The target is a bacterial 4-fold beta flower domain-containing protein, possibly a single domain of it: MVKIDGNNVYRGAEKIGFISGNYIYDQDGDKAGYFEDNYIYDREGNRQAYIQEDYLESYSGSSSKVSLDKINESVEGGVLSEIGRCAVYLLLGD

The starting binder is a nanobody (VHH) of 123 residues: QVQLVESGGGLVQAGGSLRLSCAASGATSIVLAYTWFRQAPGKEREFVAAVTVIGGSTTYLPSVKGRFTISRDNAKNTVYLQMSSLKPEDTAVYYCGGGRKLFAKSPGSVDYWGQGTQVTVSS

In silico complex, binder last:
Amino acid sequence: MVKIDGNNVYRGAEKIGFISGNYIYDQDGDKAGYFEDNYIYDREGNRQAYIQEDYLESYSGSSSKVSLDKINESVEGGVLSEIGRCAVYLLLGD
Amino acid sequence: QVQLVESGGGLVQAGGSLRLSCAASGATSIVLAYTWFRQAPGKEREFVAAVTVIGGSTTYLPSVKGRFTISRDNAKNTVYLQMSSLKPEDTAVYYCGGGRKLFAKSPGSVDYWGQGTQVTVSS
């Protein structure tokens, strides 16, 4: 479970990253990745995942997908688009 | 479901080099990134390095950047940590981690752990 408060992302009391625009940063201030349209990219621009119907689907193999309901249970708070919440989930954790 | 087995640890002199291996098996297609963490006596597990499956993007703990290199052999399903210019403060048990998060720098974001391999750097 992670919580978004303002632009900051927490696990418990620990800040594990933050959001600036469509970019996701880790706890060290390094870019973790970004989202655009229904896609999530790592910091080098490799497309890592996308939303299709009710799932976040990964490009890494044949079976890696996570329901959006599961992600919404894992990422609490904040004002983010559906793809933005998925990006927090994928890039920083749950 | 996913098993991670580290090897390659040992005793090495300061300034020396060591290569750790992490063999991944089981349902590995669900793993999006692999990590190395380390734990020195009396301390919590500390992030060392991560590599993504797609694209091979890497991230390092600042204190090891330039000295350690994480890499992955997709054909062997094996992750490596090449350590060079080793210092006594690198002494720790090194753990391989994996999961569905790309840059899981917190231990709580890691889904699967290995049992660890000891690295001891003597002066």

The site combines a helical stretch of the target, Y89 to L92, with strand residues such as R11, D42 and Q48 and loops bearing the acidic D26, D28, E44 and D94. The nanobody's CDR2 lies along target D42 to Q48, its CDR3 reaches the helix and the region around target D26, and its CDR1 sits near target S58 and S63. Numbering is sequential along each chain and follows no antibody scheme. All structures and outcomes here are computed predictions about the interface, not measurements. Each step alters the parent sequence, meaning the best design so far.

What happens with G to L at position 55, in CDR2? Predicted affinity is far lower, and the change is dropped. Binder G55 only grazes target E44 and N46, and with leucine the complex cannot be modelled reliably. The loop may need glycine's small size or backbone freedom here.

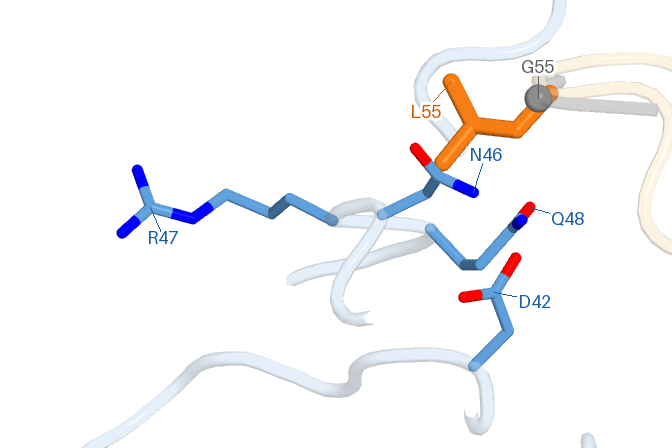
G to L at position 55 is overlaid on the parent's pose, with the old residue gray, the new one orange and target D42, N46, R47 and Q48 blue. Only one of the repeated predictions is pictured each time, with dashes for its possible hydrogen bonds; a bond that most other predictions lack is treated as absent in the text.

What follows from S to H at position 29, in CDR1, together with S to F at position 57, in CDR2? The pair gives much lower predicted affinity and is discarded. In the parent sequence, binder S29 hydrogen bonds to target S63, and binder S57 to target D42 and E44. The variant has no dependable placement. Phenylalanine cannot replace a hydroxyl's bonds to acidic side chains, which makes it a plausible cause, but the changes are not separated.

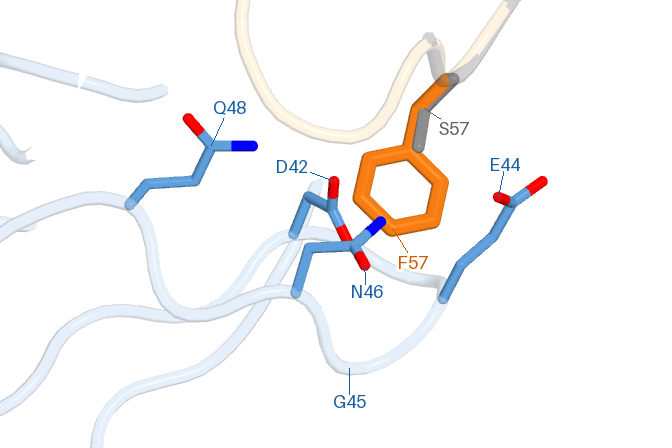
S to F at position 57 is overlaid on the parent's pose beside target D42, E44 and N46.

How does the binder respond to T to N at position 52, in CDR2, with R to K at position 100, in CDR3? Predicted affinity is far lower, so the parent sequence stays. Binder T52 lightly touches target D42 and Q48, as binder R100 does target V66 and L90. Although the changes preserve polarity and charge, the variant's binding mode is uncertain, and these faint contacts do not explain why.

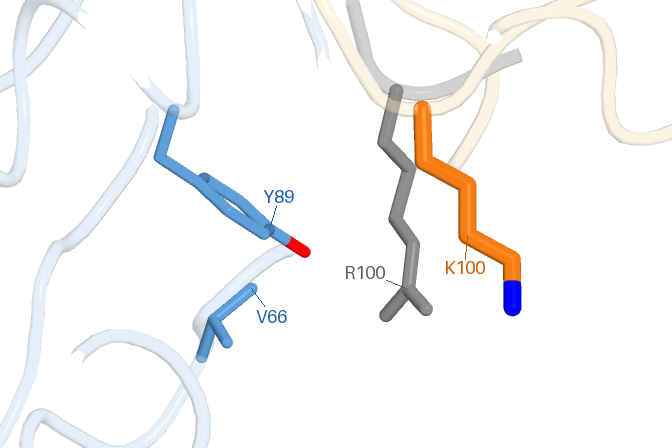
R to K at position 100 is laid onto the parent's pose near target V66 and Y89.

What comes of I to N at position 54, in CDR2, with G to S at position 108, in CDR3? Predicted affinity is higher, and both changes enter the parent sequence. Binder I54 rests against target Q48, Y59 and S60, with a backbone hydrogen bond to Q48. Asparagine keeps that bond and the S60 contact, trading the other packing for a hydrogen bond to the backbone of target R47. Binder S108 brushes target R11, as glycine did, and now D94 too.

Elsewhere, binder S57 gains a hydrogen bond to target N46, and framework P62 settles against target D28. Binder T59 loses its bond to target R43, binder K101 its packing with target D94, and binder K105 its salt bridge to target D30. An amide may suit this polar surface better than isoleucine, though neither change can be credited alone.

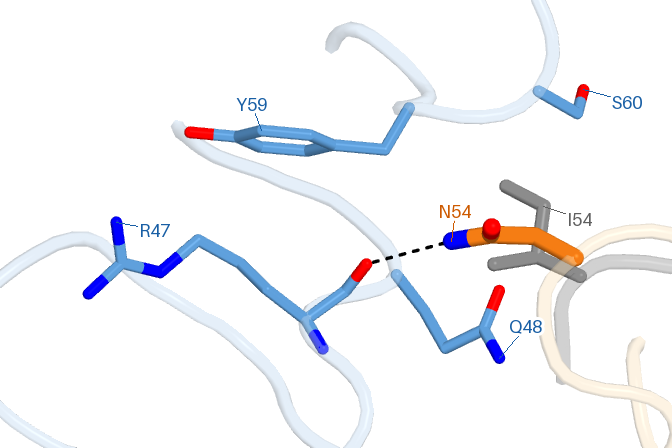
I to N at position 54 is shown with target R47, Q48, Y59 and S60.

What does K to H at position 101, in CDR3, do? It makes predicted affinity much higher and is carried forward. Lysine lies against target Y89 and G93 and forms a salt bridge with D94. Histidine fits against all of these and hydrogen bonds to D94 and the backbone of Y89. Its neighbours engage too: binder R100 gains a hydrogen bond to target Y89 and a salt bridge to D94, and binder F103 bonds backbone to backbone with target L91. Binder S29 loses its bond to target S63. The compact ring probably seats CDR3 better against the end of the helix.

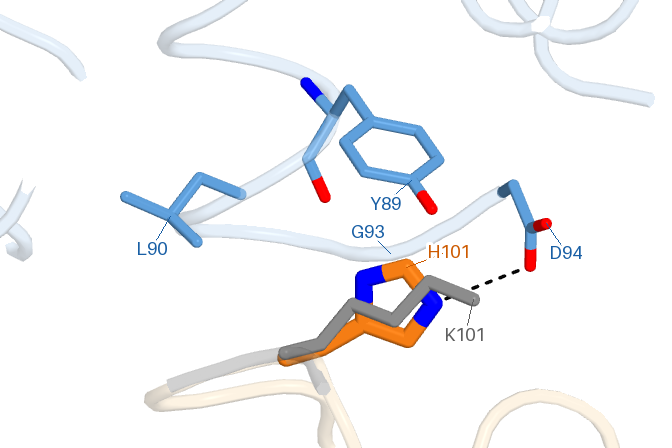
K to H at position 101 is shown with target Y89, L90, G93 and D94.

How does K to N at position 105, in CDR3, compare? Predicted affinity is far lower, and lysine stays. Binder K105 lies along target D26 and Q27 and forms salt bridges with D26 and D28. The asparagine variant cannot be placed with confidence. This acidic loop likely calls for the positive charge and reach that a short, neutral amide lacks.

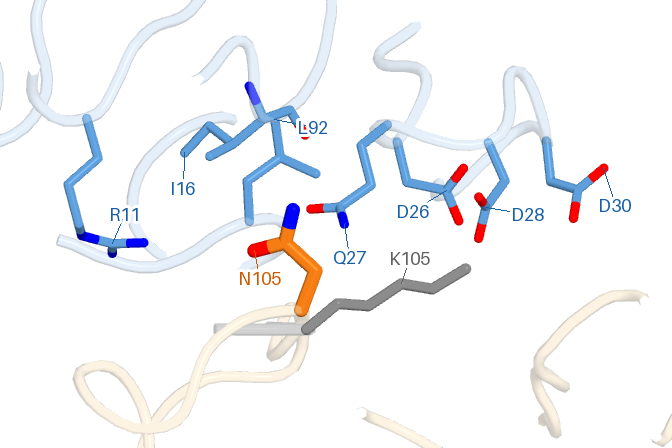
K to N at position 105 is overlaid on the parent's pose near target D26, Q27, D28 and D30.

What is the effect of V to I at position 110, in CDR3? Predicted affinity is higher, so I110 joins the parent sequence. Neither residue makes lasting contact with the target, and binder R100 actually loses its links to target Y89 and D94. The contacts do not explain the gain, though the larger side chain might support the loop from within the nanobody.

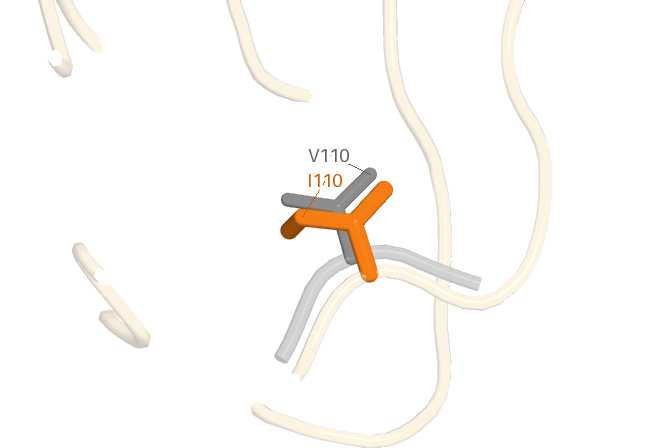
V to I at position 110 is shown, with no target residue near enough to draw.

What happens with L to N at position 102, in CDR3? Much lower predicted affinity results, and the change is rejected. Binder L102 nestles against target Q48, L90 and L91 while its backbone hydrogen bonds to that of L90. Asparagine yields no reliable complex. It is similar in size but polar, which suggests that nonpolar contact with the target's leucines matters.

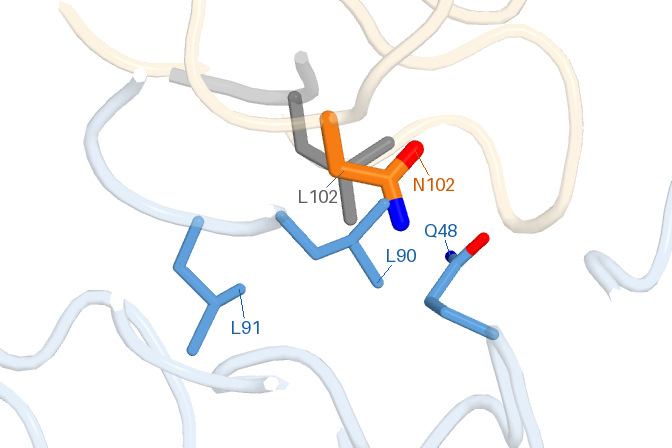
L to N at position 102 is laid onto the parent's pose beside target Q48, L90 and L91.

What about L to S at position 102 together with S to K at position 108? Predicted affinity is far lower, and neither is kept. The variant's position on the target is unresolved. Serine would give up leucine's nonpolar bulk, while lysine would bring a positive charge near target R11, which binder S108 skims. Either could contribute.

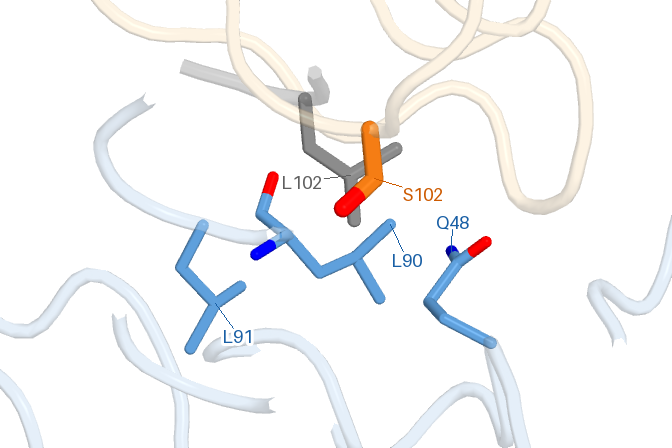
L to S at position 102 is overlaid on the parent's pose with target Q48, L90 and L91.

How does S to Q at position 29, in CDR1, fare? Predicted affinity is about the same, and the parent sequence keeps serine. By now binder S29 only grazes target S60 and G61, and glutamine makes similarly faint contact with target S62 and S63. This position appears to contribute little in the current design.

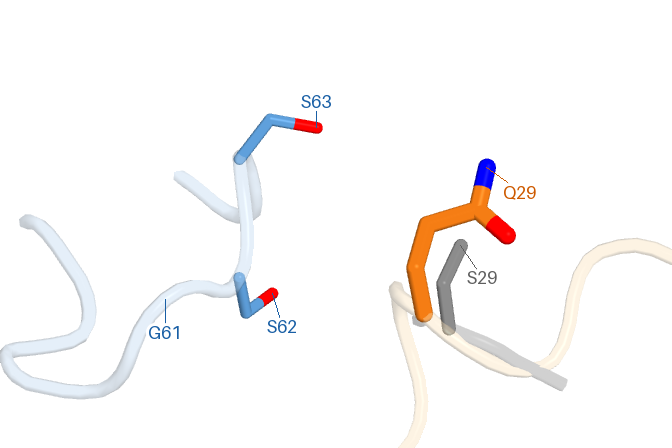
S to Q at position 29 is shown with target G61, S62 and S63.

What follows from L to I at position 102? Predicted affinity is lower, so leucine remains. Isoleucine preserves the packing against target Q48, L90 and L91 and the backbone bond to L90, so the contacts alone do not account for the loss. Branching closer to the backbone may make the fit less comfortable.

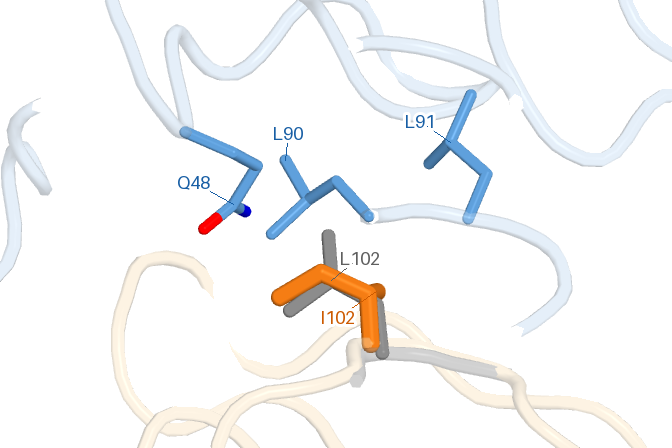
L to I at position 102 is shown against target Q48, L90 and L91.

What does L to K at position 102 do? It leaves predicted affinity far lower and is dropped. No trustworthy binding arrangement emerges. Lysine has a hydrocarbon stem, but its charged tip is probably poorly accommodated where leucine meets target L90 and L91.

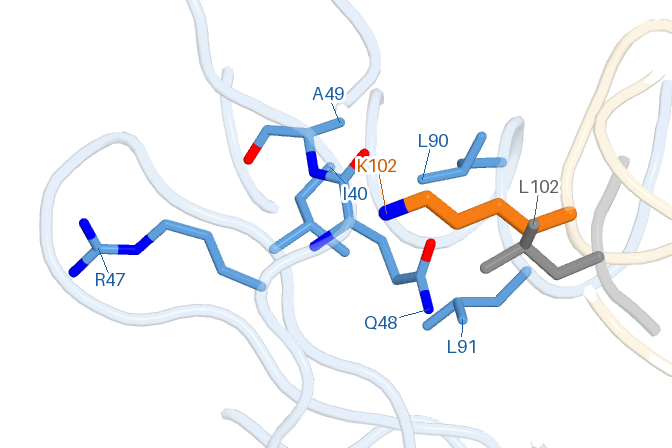
L to K at position 102 is laid onto the parent's pose among target I40, R47, Q48, L90 and L91.

And what comes of L to F at position 102? Predicted affinity is much lower, and the parent sequence stands. Phenylalanine retains leucine's packing partners and backbone bond, but contacts shift in CDR2. Binder N54 swaps its bond to the backbone of target R47 for one to Q48, and binder S57 loses its bonds to target D42 and N46. The ring may be too bulky to fit without disturbing that loop.

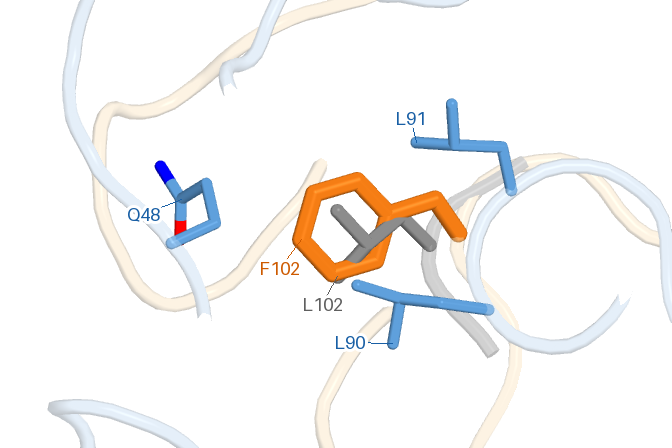
L to F at position 102 is shown beside target Q48, L90 and L91.

How does the binder respond to A to I at position 104, in CDR3? Its predicted affinity is far lower, so alanine is retained. Binder A104 lightly touches target L91, L92 and G93, whereas isoleucine holds no consistent target contact. Binder K105 regains a salt bridge to target D30, and binder P62 loses its contact with target D28. A larger, branched residue may shift the loop, at a cost the added salt bridge does not repay.

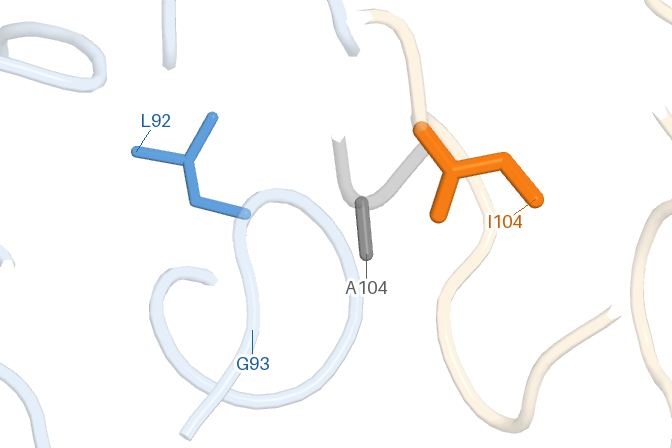
A to I at position 104 is shown near target L92 and G93.

What is the effect of L to A at position 102? Predicted affinity is much lower, and the change is not adopted. Alanine keeps the backbone bond to target L90 but loses the packing against Q48, L90 and L91. Binder P62 also loses its contact with target D28. The backbone bond seems insufficient without a side chain to fill the space beside it.

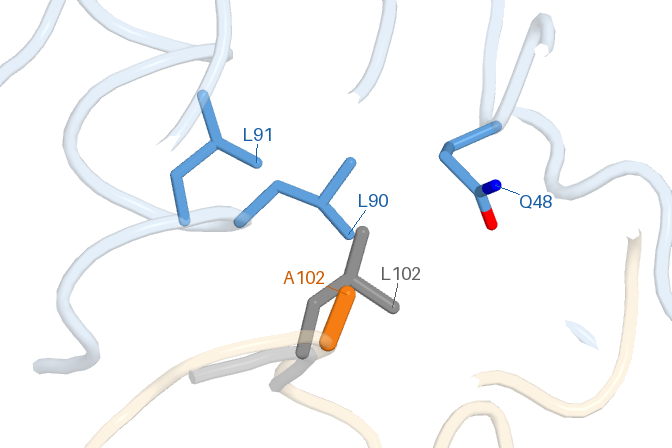
L to A at position 102 is shown with target Q48, L90 and L91.

What happens with D to A at position 111, in CDR3? Predicted affinity is essentially unchanged, and aspartate stays. Neither residue touches the target consistently, which may be why removing this negative charge matters little even with an acidic site.

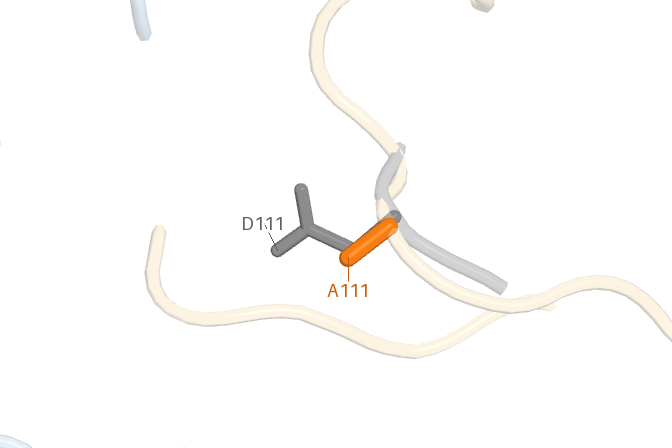
D to A at position 111 is shown, with no target residue close enough to appear.

What follows from G to N at position 55, in CDR2, with S to Q at position 109, in CDR3? Together they give far lower predicted affinity and are discarded. In the parent sequence, binder G55 brushes target E44 and N46, while binder S109 hydrogen bonds to target R11 and the backbone of D94. The variant has no reliable placement. Losing glycine could be the cause, as with the earlier leucine, but glutamine may also be too long to reproduce serine's bonds.

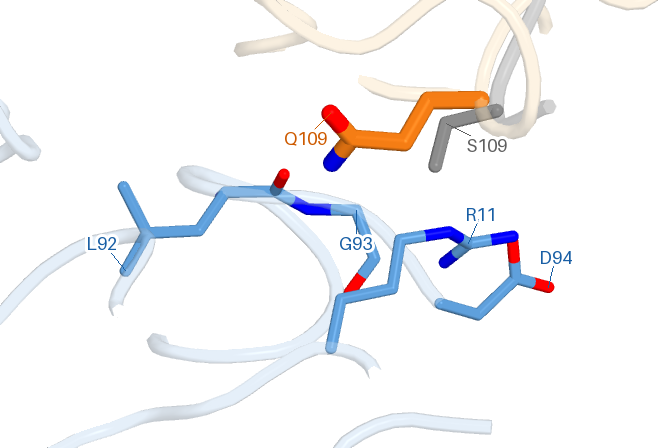
S to Q at position 109 is overlaid on the parent's pose near target R11, L92, G93 and D94.

The best design carries I to N at position 54, K to H at position 101, G to S at position 108 and V to I at position 110. Its interface is modelled with confidence, and its predicted affinity is far higher than that of the start.

Its sequence is: QVQLVESGGGLVQAGGSLRLSCAASGATSIVLAYTWFRQAPGKEREFVAAVTVNGGSTTYLPSVKGRFTISRDNAKNTVYLQMSSLKPEDTAVYYCGGGRHLFAKSPSSIDYWGQGTQVTVSS

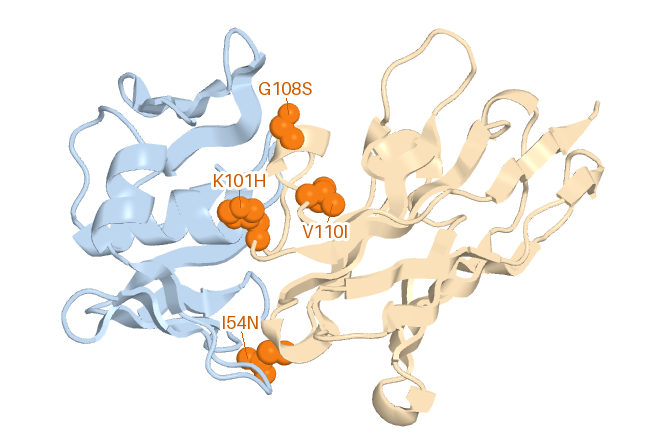
The whole final complex shows the target in pale blue, the binder in pale orange and the side chains that differ from the start as orange spheres.

For this target, the predictions favor a CDR3 fitted closely to the helix, with the backbones of binder L102 and F103 bonded to those of target L90 and L91. They prefer histidine to lysine at binder position 101, where it both packs and hydrogen bonds. At position 102 they favor leucine over every alternative tried, apparently for its shape as well as its nonpolar character. Lysine at position 105 complements target D26 and D28, and isoleucine is preferred to valine at position 110 despite making no steady target contact.

Around this core, the favored design uses short polar side chains: binder N54 toward target R47, binder S57 toward target D42, E44 and N46, and binder S109 toward target R11 and D94. The evidence for these, as for binder S108, comes only from paired changes. The predictions argue against enlarging binder G55 or A104, removing the charge at position 105, or putting a polar, charged, smaller, aromatic or differently branched residue at position 102.